User: The target is nucleoid-associated protein E6J44_02560 from Chloroflexota.

Target sequence: MNMREIQKMQQDMQRKLAKMQEELESSQFTGTAGGGAVTITMNGKFEMSSVKIDPEAFNAEDIAELEVMVLAAARDAFNKANEAQERLASNVTGGMRIPGLF

Starting minibinder: MSEEVEKLLKKVEDLADKDPVLQEGFEGFRQEIENIAKLAKEGKASNKELADLLVKAMVKFIQEADRIPEELREEGKKIFNDMIKLYFKLMNN

Predicted complex (target, then binder):
């Protein structure tokens, strides 16, 4: 493979990765805890965009319970986003049809 | 980030150790990953620079992937997936 072909492969790879990054940025994943008492939304790059707390599902005198729910909702959102990132990476790899792997 | 690259390098070494033909055939790719790990550990490269080097390593992997025996192909796919994930960790910092 000559230098021009290698450079083209690098450019093609960078375009595929940029497209994947755009897909991750535009995605949304919602984590919940306490039956929906806390809802946290993040994208596929793990950027949080909202936290919502249902005031009727929350006892204002029990901050420790709220802290547990926030942590659980964040973990739930993160797990969903992480799973999506892993699936997207696998789809990109499979779509390349790398010689010797397929 | 240095820790993440070292984990990738270990997976590459573990794969290469399973087959003498692969151990020789993947030398170029392994050296690229080693170079990235060294730069990340020394703090001499930005995350963008490390990501650019990782793209070159991905291309090197593709050039050498036909040396992966059939029984190790799934492990090879996992390594390539891990490079994609590492790339996004570098680009998100």

Model: All structures and outcomes here come from computational predictions, not measurements.

User: What does Q63M+Y87H do? Binder Q63, in helix 3, grazes target M1 and I6, while Y87, in helix 4, rests on target L17.

Model: The pair is predicted to boost binding and becomes the parent sequence. M63 settles against M1 and I6, and H87 keeps the L17 contact. Methionine plausibly suits those nonpolar partners better than glutamine, though either mutation could contribute.

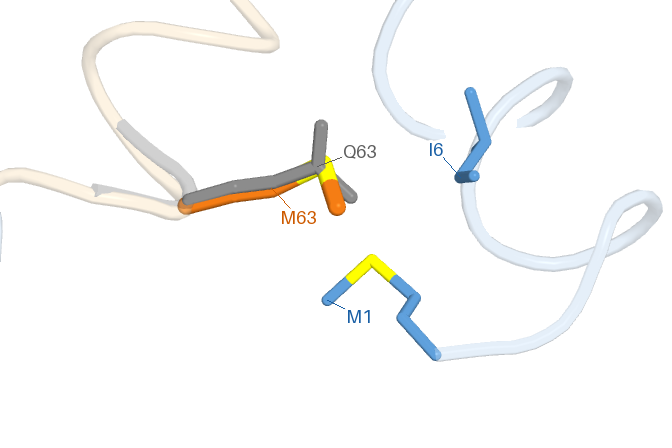
Q63M beside target M1 and I6, with the old side chain gray, the new one orange and target residues blue. Here and below, any dashes link polar atoms that lie close in one sampled model; only those that persist from model to model count as bonds in the text.

User: And K85A+F88Y in helix 4? K85 forms a salt bridge with target E86, and F88 contacts target Q21, L24, K45 and Q85.

Model: This ranks far worse, so the parent sequence stays. A85 loses the salt bridge. Y88 trades K45 for target M20 and a hydrogen bond to the target's G44 backbone, which apparently cannot offset the losses.

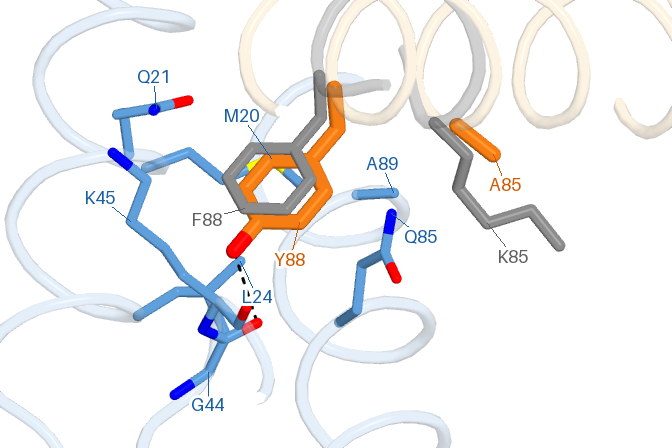
K85A+F88Y near target M20, Q21, L24, G44, K45 and Q85.

User: What about I84W+F88S? I84 sits among target L17, M20, A89 and V92, a turn from the F88 site.

Model: It is strongly disfavored by the calculation, which finds no reliable placement for the binder. Tryptophan may be too bulky for that hydrophobic patch, and serine too small to replace a ring.

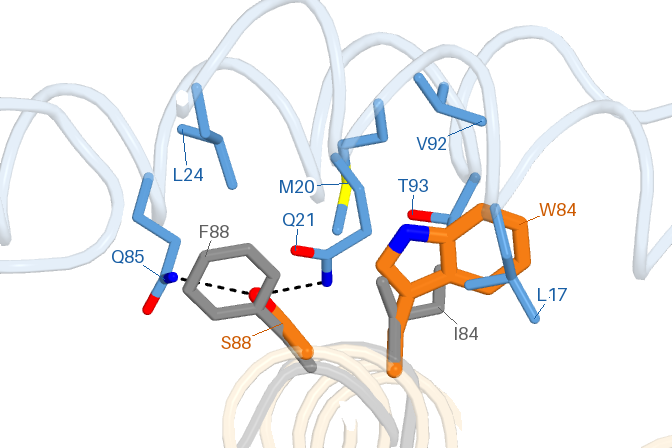
I84W+F88S with target L17, M20, L24 and V92.

User: How does D66E+K85L fare? D66, in helix 3, shares a backbone hydrogen bond with target P99, and K85 pairs with target E86.

Model: This step is expected to enhance affinity and becomes the parent sequence. E66 lies against P99, and L85 covers target Q85, E86 and A89. The salt bridge seems dispensable, perhaps because broader packing replaces it.

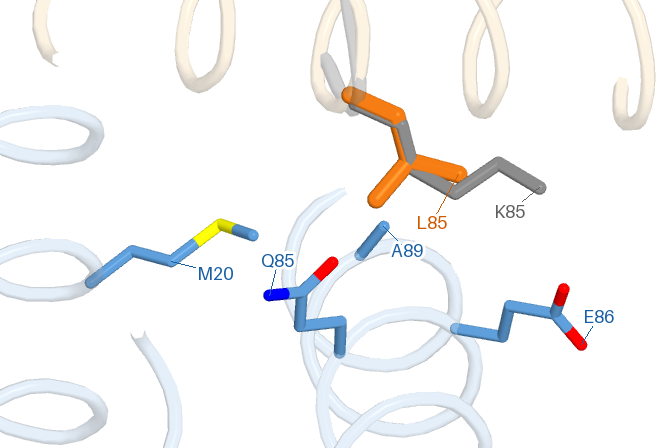
K85L with target M20, Q85, E86 and A89.

User: Next is K77L+F88A. K77, in helix 4, leans on target L101 and F102, and F88 fills its site by target L24.

Model: That is expected to hurt and is dropped. L77 keeps both partners, but A88 only brushes target M20, Q21 and Q85. Losing the ring's packing is the likelier cost.

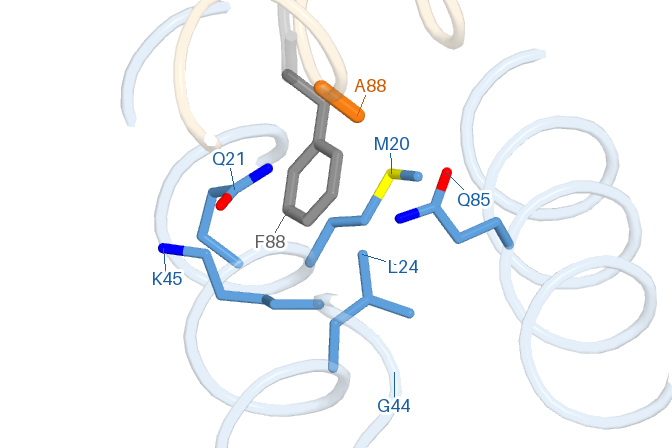
F88A near target M20, Q21, L24, K45 and Q85.

User: And F61L+F80W? F61, in helix 3, touches target L101, while F80, in helix 4, nestles among target M13, T93, M96 and I98.

Model: The pair ranks worse. L61 still meets L101, but W80 exchanges M96 for target F102, and binder N81 loses its hydrogen bond to T93. The larger ring may disturb its neighbors.

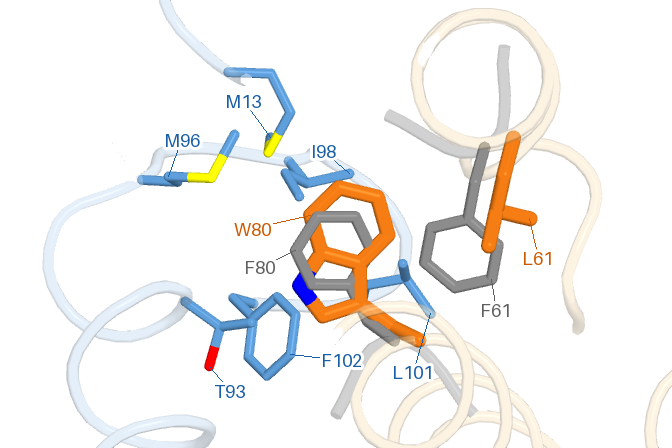
F61L+F80W with target M13, T93, M96, I98, L101 and F102.

User: What happens with F61E+M63R? These binder positions currently touch target L101 and M1, respectively.

Model: They are predicted to diminish binding. R63 still reaches M1, but E61 hardly meets L101, and binder R73 stops packing there too. Charged groups probably suit these greasy partners poorly.

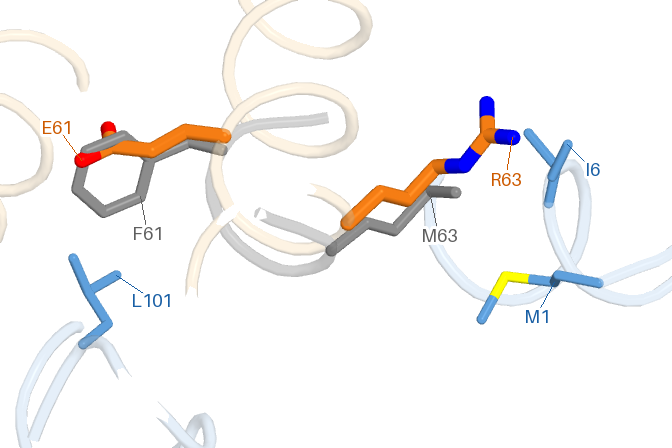
F61E+M63R near target M1, I6 and L101.

User: How about K56I+F88H? K56, in helix 3, skims target Q10, and F88 contacts target Q21, L24, K45 and Q85.

Model: This is expected to reduce affinity sharply. I56 remains peripheral, while H88 hydrogen-bonds to Q21 and Q85 but loses K45. The site seems to value phenylalanine's nonpolar ring over added hydrogen bonds.

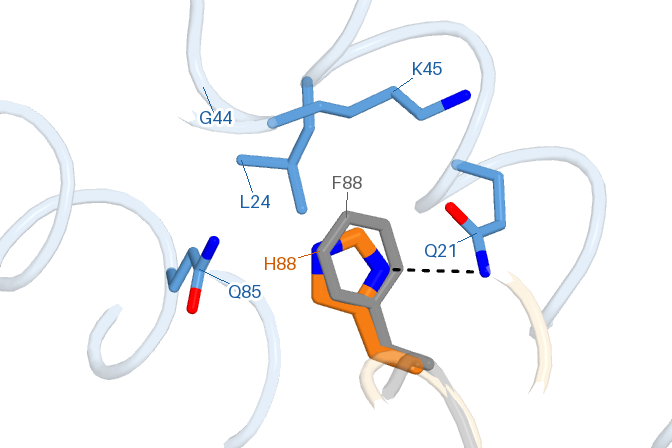
F88H with target Q21, L24, K45 and Q85.

User: And N81H+L85F? N81, in helix 4, hydrogen-bonds to target S90 and T93, and L85 covers target Q85, E86 and A89.

Model: The step ranks much worse. F85 adds target M20, but H81 makes only glancing contacts and loses both hydrogen bonds. Two rings a turn apart may fit poorly against this target helix.

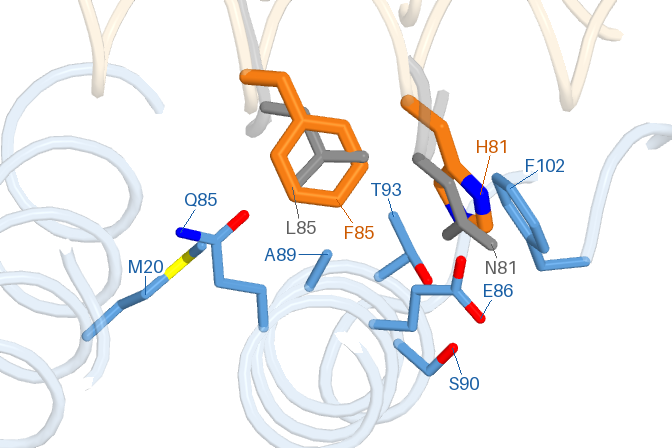
N81H+L85F beside target M20, Q85, E86, A89, S90 and T93.

User: What does A65L+E66F do? A65, in helix 3, lightly touches the target's I98 to L101 loop, and E66 rests on target P99.

Model: It is expected to hurt badly. The binder docks differently, with F66 on target L17, M20, Q21 and L24, and L65 grazing L17. The added hydrophobic surface may encourage a competing arrangement.

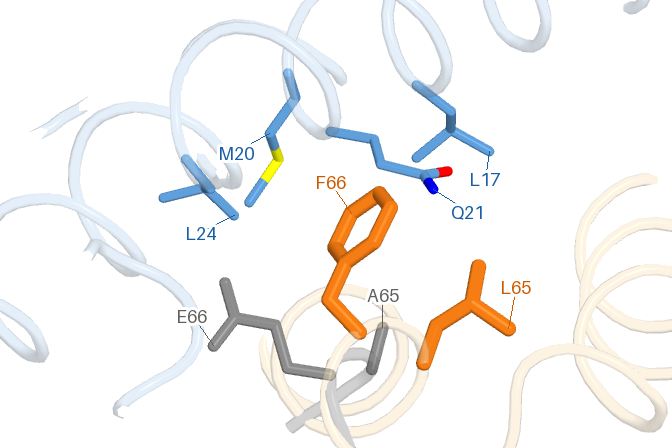
A65L+E66F near target L17, M20, Q21 and L24, with the old binder laid onto the new pose.

User: What about M63F+L85I? M63 touches target M1, and L85 spans target Q85, E86 and A89.

Model: The calculation disfavors it. F63 adds target M9, but I85 gives up Q85. Isoleucine branches closer to the backbone and may not reproduce leucine's fit.

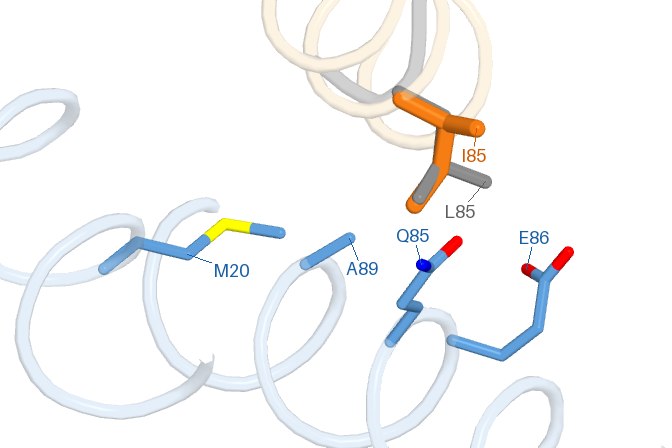
L85I with target M20, Q85, E86 and A89.

User: And K56D+A65Y? K56 only skims target Q10, as A65 does the target loop around G100.

Model: This ranks worse too. D56 stays marginal, while Y65 presses on target I98, G100 and L101. Binder V55 and M58 lose target Q10 and L17, respectively, so the ring may nudge helix 3 out of place.

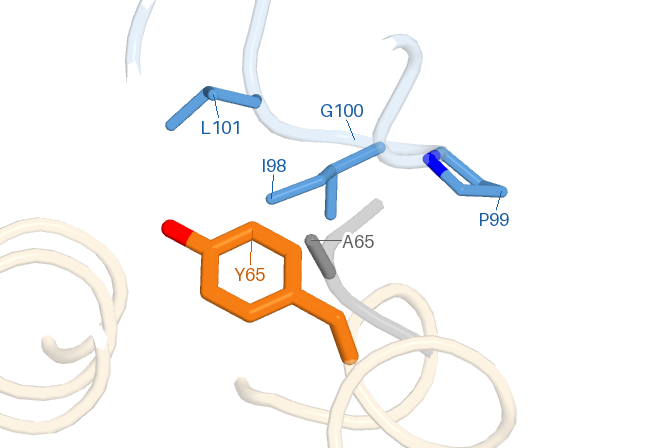
A65Y beside target I98, P99, G100 and L101.

User: How does K60T+N81T fare? K60, in helix 3, has no lasting target contact, and N81 hydrogen-bonds to target S90 and T93.

Model: It is favored by the calculation and becomes the parent sequence. T81 keeps the T93 hydrogen bond and fits against target A89 and S90. Threonine's hydroxyl and methyl plausibly suit this partly polar spot. T60 stays off the interface but could contribute indirectly.

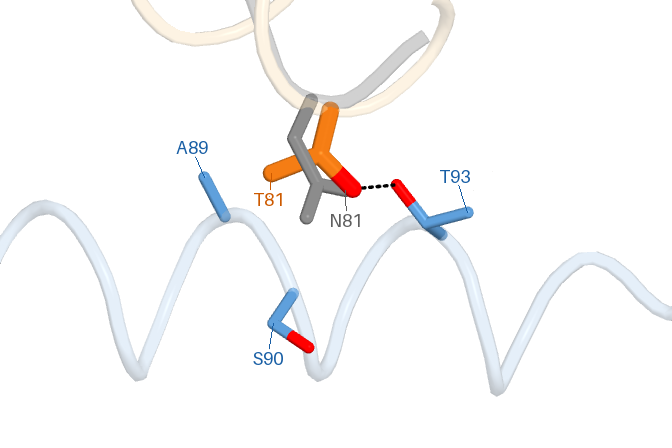
N81T with target A89, S90 and T93.

User: Next is V55L+I62L in helix 3. V55 contacts target Q10, M13 and Q14, and I62 contacts target M9 and I98.

Model: The pair is predicted to diminish binding. L55 keeps its partners and L62 adds target M13 and M96, yet binder M58, F61 and E66 each lose a contact. Leucine's different shape may unsettle the helix's fit.

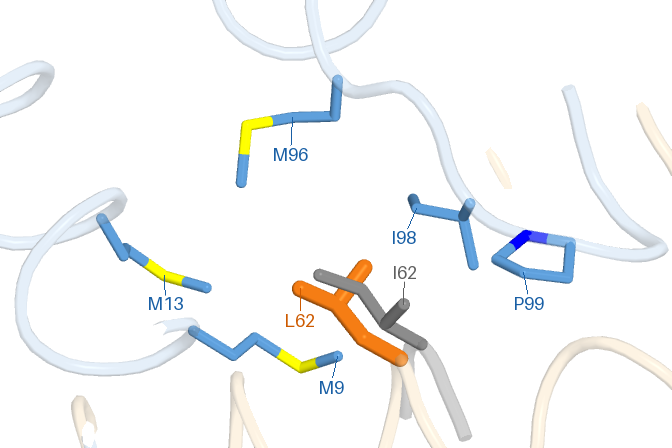
I62L among target M9, M13, M96, I98 and P99.

User: And K77F+F80D? K77 lies on target L101 and F102, and F80 among target M13, T93, M96 and I98.

Model: A large drop in affinity is expected. The binder shifts, neither new residue holds a contact, and binder F61 and I68 leave L101. Aspartate likely cannot tolerate that hydrophobic pocket.

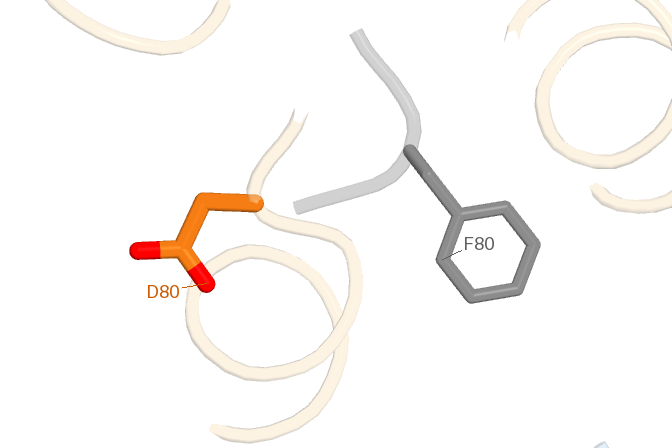
F80D, with the old binder laid onto the new pose and no target residue close enough to draw.

User: What about A65W+K77V? A65 brushes the target's I98 to L101 loop, and K77 reaches target L101 and F102.

Model: It ranks worse and is dropped. W65 meets I98 and L101, but binder E66 loses target P99, and V77 no longer reaches F102. Bulk at 65 and a shorter side chain at 77 could both be costly.

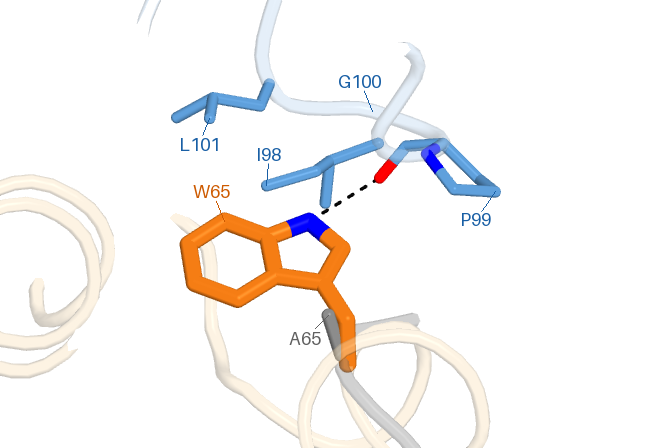
A65W beside target I98, P99, G100 and L101.

User: Which design comes out best, and what does this target want?

Model: The best carries K60T+Q63M+D66E+N81T+K85L+Y87H. It ranks far better than the start, with a confidently predicted interface.

Final sequence: MSEEVEKLLKKVEDLADKDPVLQEGFEGFRQEIENIAKLAKEGKASNKELADLLVKAMVTFIMEAERIPEELREEGKKIFTDMILLHFKLMNN

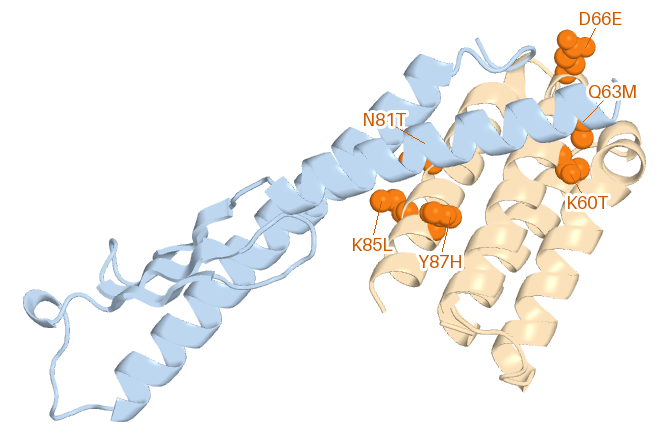
The final complex, with the target pale blue, the binder pale orange and side chains that differ from the start as orange spheres.

The predictions favor a largely hydrophobic face on binder helices 3 and 4, though paired mutations leave individual effects uncertain. Binder F80, I84 and F88 form its center, covering target M13, L17, M20, L24, V92 and M96. Binder V55, M58, V59 and I62 line the target helix from M9 to L17, while F61, I68, R73 and K77 hold the target's tail around L101.

At the binder's edges, the calculation favors methionine at 63, glutamate at 66, a small hydrogen-bonding threonine at 81 and leucine at 85. It disfavors designs that replace F88, put charge at 61 or 80, or add bulk at 65, 80 or 84. Extra contacts at one position are not expected to help when neighbors lose theirs.